# Side-chain swaps in a minibinder against NADH dehydrogenase 1 beta subcomplex subunit 7

The starting design was a 93-residue, four-helix minibinder set against NADH dehydrogenase [ubiquinone] 1 beta subcomplex subunit 7 from Pentapetalae. No laboratory measurement was made: all structures and outcomes were computed.

Target sequence: MEVPGSSKKMIATQEEMVAAKVPLGYRDQCAHLLIPLNKCRQAEFFLPWKCEDERHVYEKCEYELVMERMLAMQKIREEEAKAKQNKLQGNGVPLIPKTANA

Starting binder sequence: GISLDRAYREVLQGINFFINLSKEQGKEAVAEGFREMKKTIKSMYKKGEVKTADELVAAVKEQYAKKAKELGTKPLDNLVVDDRAYRAAMAKQ

Co-folded model of the target and the binder:
């Protein structure tokens, strides 16, 4: 399914990420590529000229994920600006949900 | 091929990163292990005991395996490595 701004799917399981000691901030839709990259890096002592193929695949995934999030945020900002413009023009429809009576 | 001199500088830069990371994460025995590795690798380089980047990498891996046996655990397994911080530190060469 090719929807602009759609999120990548989570491929790495929670168990795989815990076993591989993936940091919490890296437990995203690209973690399944970070795991083999870090396995290679540990075997190569994290030398920067090693593991280039694994690094390239992971960094490409990171870039795509960041770009998806930026485009989604831009769309949200555009929708909020349009809704604010409609409210100022007197359309009269509140955009704030009603609060439940306590 | 990477030259021996450049490989040596990058090896030391990486070990320094892991020493600092180990201290930040309260892993003092791990930090000491990396300090000892650094000392040995510097000695081997200065004495001409490694002649190529490949020989240097083999020596680093051998010393790492030795420290892993002494500690009863792989030093890097004790650390949480922030990939972006590592890449930024290594890019400052």

The binder's first three helices surrounded a hydrophobic target loop running from Phe45 to Trp49. A long binder loop and the fourth helix extended the interface to target Tyr26 and the charged helical residues Arg41, Glu59 and Glu62. Each trial made one swap in the best design so far, termed the baseline.

## 1. Arg87Asn

The Arg87Asn swap seemed to hurt predicted binding, and the baseline stood. In the binder's fourth helix, Arg87 had formed salt bridges with target Glu59 and Glu62, while lying near the like-charged Arg41. The variant could not be placed on the target with confidence. Losing those bridges to a short, neutral amide may have destabilized this design's interface.

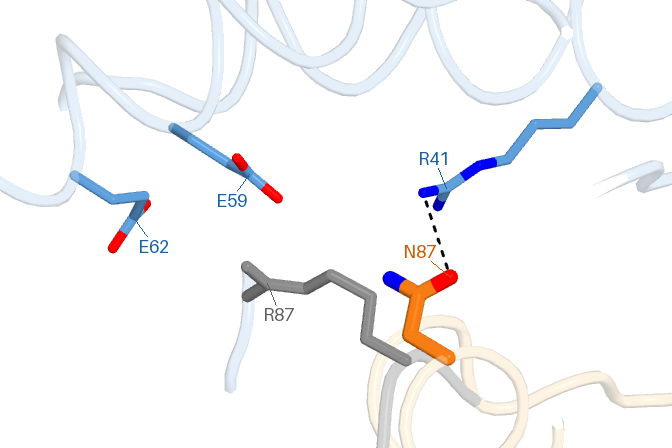
Arg87Asn near target Arg41, Glu59 and Glu62, with the old side chain gray, the new one orange and target residues blue. Throughout, dashed lines are the polar contacts of just the one model drawn; the text goes by what most predictions agree on, which may be fewer bonds.

## 2. Phe34Met

Here Phe34Met kept predicted binding about steady and was not retained. Both side chains rested against target Phe45 from the second helix, suggesting that this contact did not require a ring. Elsewhere, binder Asp83 gained contact with target Leu34, while binder Arg87 lost both its bridge to Glu62 and its proximity to Arg41.

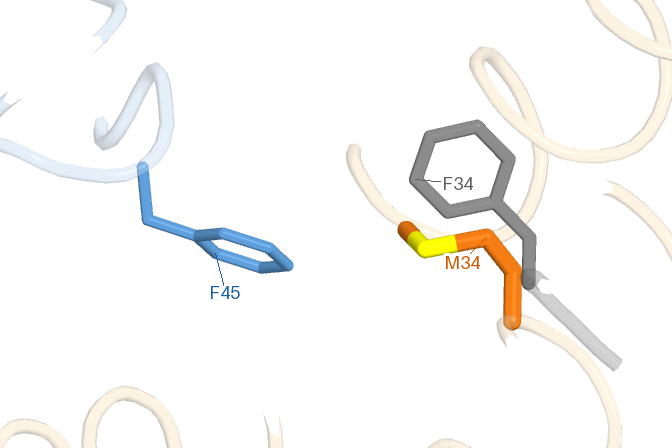
Phe34Met beside target Phe45.

## 3. Ile15Met

After Ile15Met, the computed affinity was about the same, leaving the baseline in place. Ile15, in the first helix, had touched target Phe45, whereas methionine made no persistent target contact. Binder Met37 also lost Phe45, and Asp83 gained target Leu34. These particular contacts with Phe45 appeared dispensable.

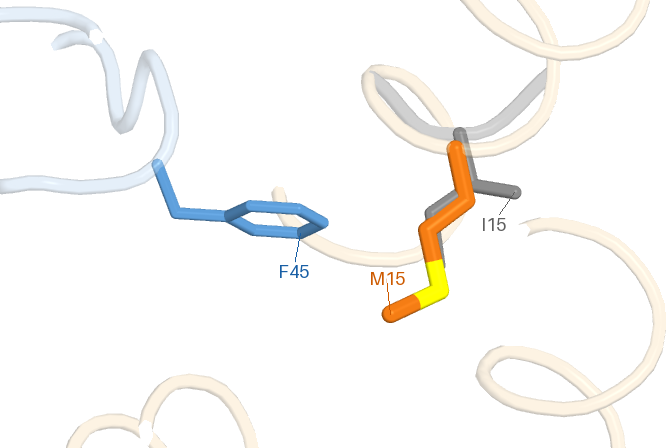
Ile15Met with target Phe45.

## 4. Asp77Gln

Incorporating Asp77Gln boosted predicted affinity, and the variant became the baseline. Both residues hydrogen-bonded to target Lys21 through the backbone of the binder's long loop. The only other difference was that binder Arg87 no longer lay close to target Arg41. Relief of that repulsion may have contributed, but the contacts did not clearly explain the gain.

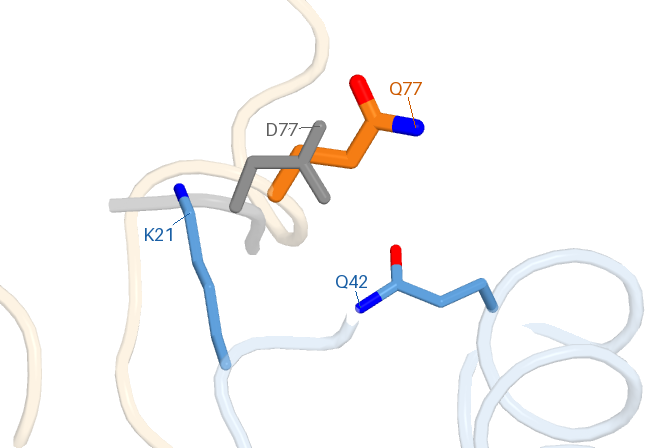
Asp77Gln near target Lys21 and Gln42.

## 5. Leu76Phe

Following Leu76Phe, the binder was predicted to bind more strongly, and the swap joined Gln77 in the baseline. In the long loop, Leu76 had lain against target Phe45 and Phe46 and made a backbone hydrogen bond to Gln42. Phenylalanine kept both aromatic neighbors and exchanged the hydrogen bond for packing against Gln42. Its broad ring probably covered this surface more completely.

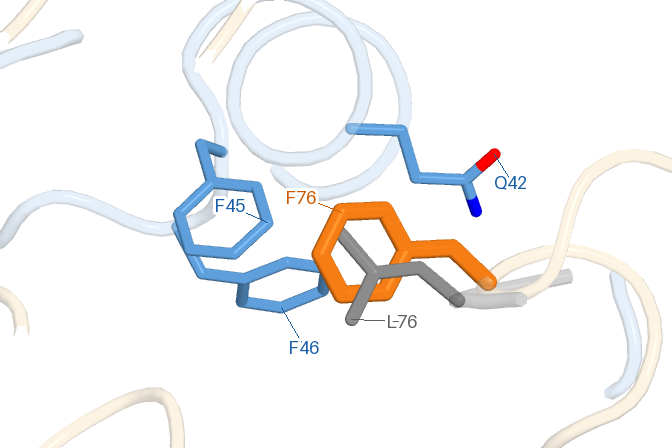
Leu76Phe among target Gln42, Phe45 and Phe46.

## 6. Arg87Asn

On the updated baseline, Arg87Asn was expected to weaken binding greatly and was rejected. The salt bridges to target Glu59 and Glu62 gave way to hydrogen bonds with Arg41 and Glu59 and contact with Arg55. Binder Ile15, Phe34 and Met37 lost target Phe45, while Lys61 gained it and Val11 reached Trp49. In this setting, neutral hydrogen bonds apparently could not replace the charge pairs.

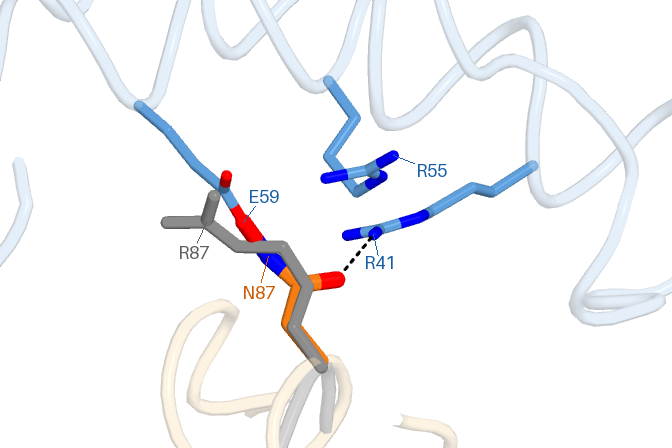
Arg87Asn near target Arg41, Arg55 and Glu59, with the old binder superimposed on the new pose.

## 7. Asp83Glu

The Asp83Glu swap seemed to do little to predicted binding and was not kept. This fourth-helix position preserved its salt bridge with target Arg41, along with its packing and backbone hydrogen bond to Tyr26. The longer acid reached target Leu34 and lay near Glu59 instead of Glu62, exchanging one like-charged neighbor for another.

Binder Arg87 gained packing against Glu59, and the contacts around target Phe45 and Trp49 shifted as in trial 6. That shift alone was therefore unlikely to explain the earlier loss.

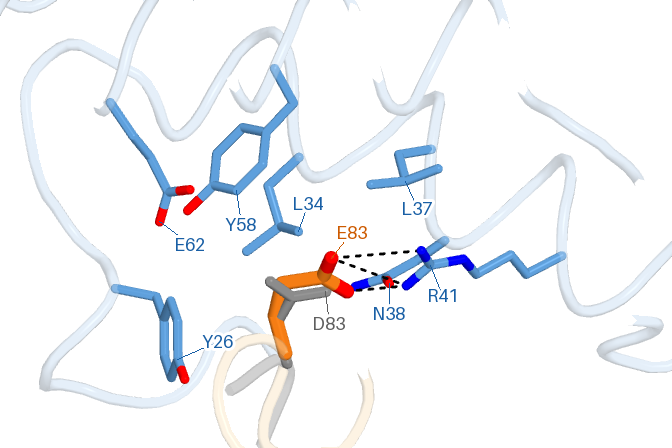
Asp83Glu with nearby target residues, including Tyr26, Leu34, Arg41 and Glu62.

## 8. Asp83Asn

Here Asp83Asn lowered predicted binding, so aspartate remained. The amide only grazed target Tyr26, Leu34, Asn38 and Arg41, without the earlier salt bridge or backbone hydrogen bond. Since glutamate had been tolerated and the similarly sized asparagine was not, negative charge seemed to matter more than length.

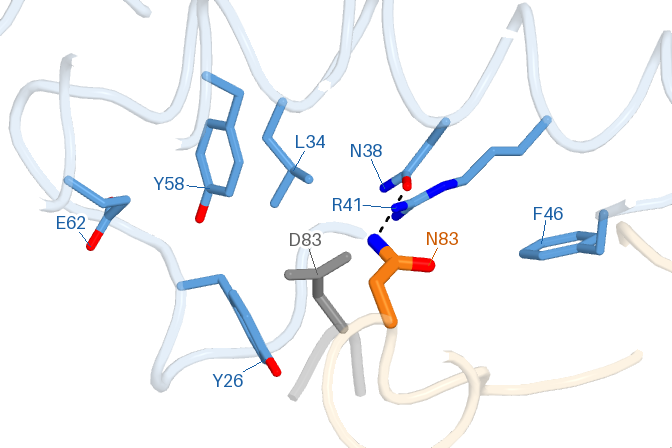
Asp83Asn with nearby target residues, including Tyr26, Leu34, Asn38 and Arg41.

## 9. Tyr64Leu

After Tyr64Leu, the modelled affinity was far lower, and the swap was discarded. Tyr64 had pressed against target Phe45 from the third helix, but leucine scarcely reached either Phe45 or Gln42. The smaller aliphatic side chain probably left a gap where the two rings had met.

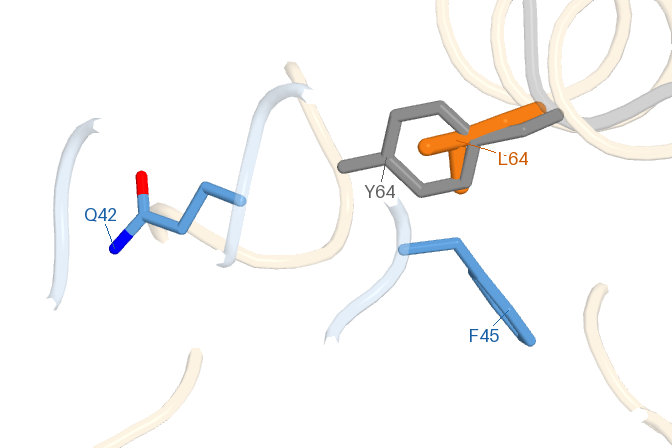
Tyr64Leu near target Gln42 and Phe45.

## 10. Phe18Tyr

Incorporating Phe18Tyr sharply reduced predicted affinity, and the baseline was unchanged. Phe18, in the first helix, had contacted target Phe46; with tyrosine, no reliable binding arrangement emerged. The added hydroxyl may have been crowded or buried without a hydrogen-bond partner, although no dependable structure was available to show this.

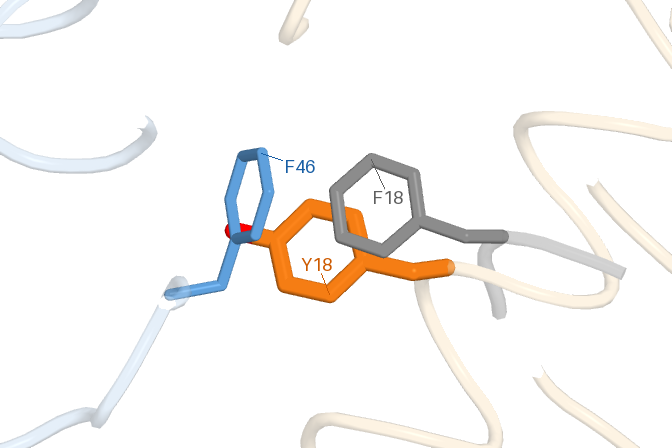
Phe18Tyr beside target Phe46.

## 11. Arg87Trp

Following Arg87Trp, the binder was predicted to bind more weakly, so arginine stayed. Tryptophan lay against target Pro48 and Arg55 but could not form the salt bridges to Glu59 and Glu62. Binder Val57 also lost target Trp49, and Tyr86 lost Arg41. Aromatic bulk appeared to be a poor substitute for charge beside these acids.

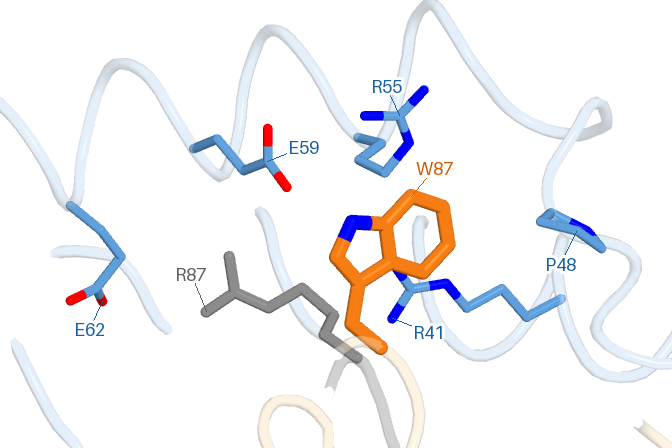
Arg87Trp among target Arg41, Pro48, Arg55, Glu59 and Glu62.

## 12. Ile15Glu

Ile15Glu was expected to weaken binding severely and was set aside. Isoleucine had contacted target Phe45, whereas the variant's placement was too uncertain to assign contacts. Methionine had been tolerated without touching Phe45, so the likelier problem was the cost of placing a charge in hydrophobic surroundings.

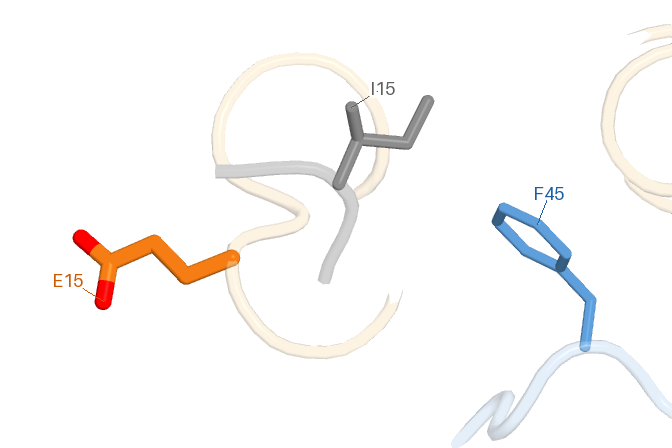
Ile15Glu near target Phe45, with the variant superimposed on the earlier design's pose.

## 13. Val57Met

The Val57Met swap seemed to hurt predicted binding badly and was rejected. From the third helix, Val57 had contacted target Leu47 and Trp49. Methionine kept Leu47 but met Lys50 in place of Trp49. The compact, branched valine probably fitted against the tryptophan in a way that the longer, flexible chain could not.

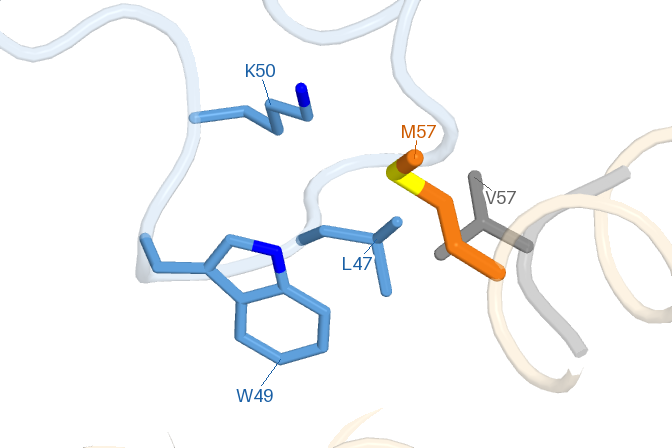
Val57Met near target Leu47, Trp49 and Lys50.

## 14. Val11Ile

Here Val11Ile lowered predicted binding and was not adopted. Val11, in the first helix, had only brushed target Leu47, while isoleucine packed against both Leu47 and Trp49. Binder Ile15, Phe34 and Met37 lost target Phe45, Lys61 gained it, and Arg87 gained packing against Glu59. Similar shifts had been harmless in trial 7, so the contacts left this decline unexplained.

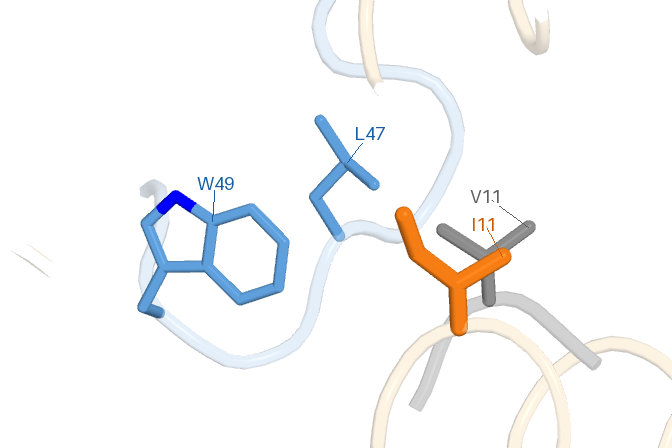
Val11Ile beside target Leu47 and Trp49.

## 15. Gly14Val

After Gly14Val, the computed affinity was higher, and the swap entered the baseline alongside Phe76 and Gln77. Gly14, in the first helix, had made no lasting target contact. Valine touched target Phe45, Phe46 and Leu47 together, probably filling a space that glycine had left empty against the hydrophobic loop.

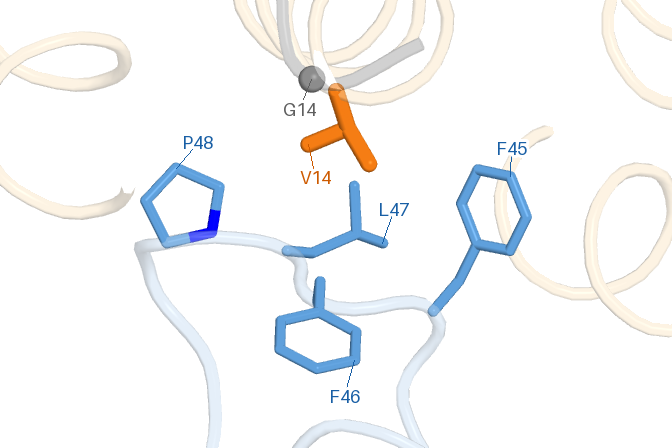
Gly14Val with target Phe45, Phe46, Leu47 and Pro48.

## 16. Asp83Glu

Incorporating Asp83Glu into the Val14 baseline did not appreciably alter predicted affinity, and aspartate was kept. Glutamate preserved the interactions with target Tyr26, Leu34 and Arg41, added Tyr58, and again lay near Glu59 rather than Glu62. Binder Arg84 gained a hydrogen bond to Tyr26. Either acid apparently sufficed to pair with Arg41.

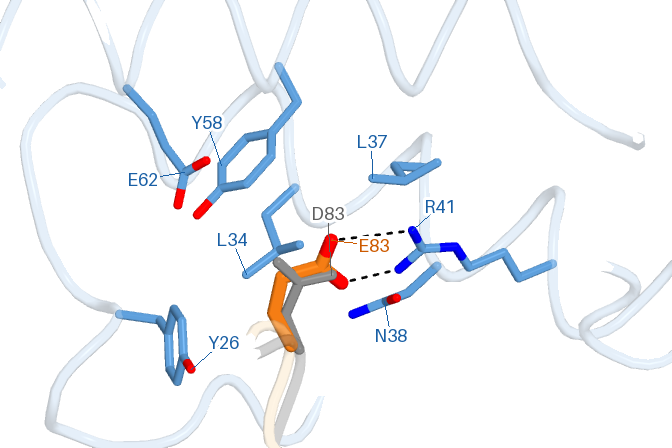
Asp83Glu with nearby target residues, including Tyr26, Leu34, Arg41 and Tyr58.

## 17. Arg87Asn

Following Arg87Asn, this version of the binder was predicted to bind about as strongly as before, and the baseline stood. A hydrogen bond to target Arg41 replaced the bridges to Glu59 and Glu62, and binder Asp83 no longer lay near Glu62. The same swap had been costly in trials 1 and 6. The packing added by Val14 may have made the interface less dependent on these bridges.

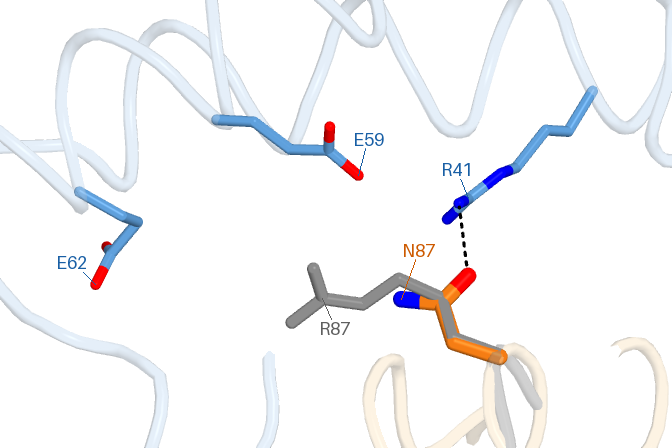
Arg87Asn near target Arg41, Glu59 and Glu62.

## 18. Gln63Glu

Gln63Glu was expected to leave binding essentially unchanged and was not carried forward. Neither residue made sustained contact with the target from this third-helix position, so the added charge presumably had little to act on.

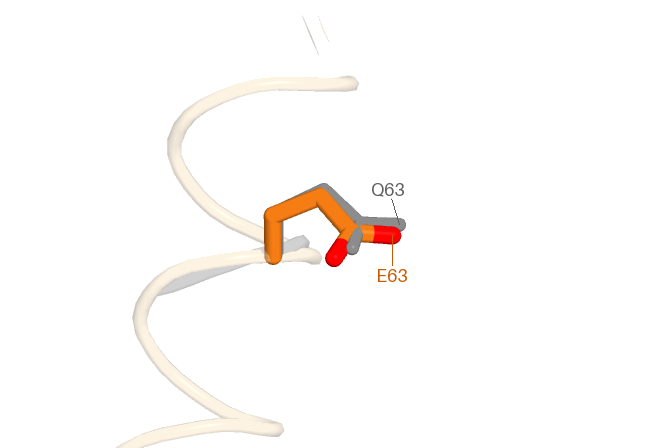
Gln63Glu, with no target residue close enough to be drawn.

## The final design

The best design, from trial 15, combined Gly14Val, Leu76Phe and Asp77Gln. It was predicted to bind far better than the starting design, with a confidently modelled interface.

Final binder sequence: GISLDRAYREVLQVINFFINLSKEQGKEAVAEGFREMKKTIKSMYKKGEVKTADELVAAVKEQYAKKAKELGTKPFQNLVVDDRAYRAAMAKQ

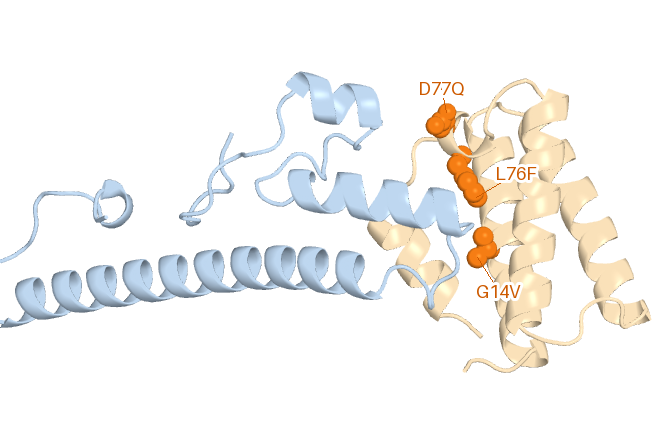
The final complex, with the target pale blue, the binder pale orange and side chains that differ from the start shown as orange spheres.

## What the predictions favor

The predictions favored close hydrophobic packing around the target loop from Phe45 to Trp49. On the binder, this meant aromatic rings at positions 18, 64 and 76, with phenylalanine preferred over tyrosine at 18, and compact valines at 11, 14 and 57. Position 15 accepted isoleucine or methionine, and position 34 phenylalanine or methionine. Glutamine was preferred over aspartate at 77, for unclear reasons.

On the polar side, the predictions favored an acid of either length at binder position 83, facing target Arg41 and Tyr26. Arginine at 87, facing target Glu59 and Glu62, was the safest choice, although asparagine was tolerated once Val14 was present.

The changes to avoid were adding a charge or hydroxyl beside the target's paired phenylalanines, replacing Tyr64 with a smaller aliphatic residue, neutralizing position 83, and placing tryptophan at 87. Extra bulk was favored where there appeared to be room, at 14 and 76, but not at 11 or 57.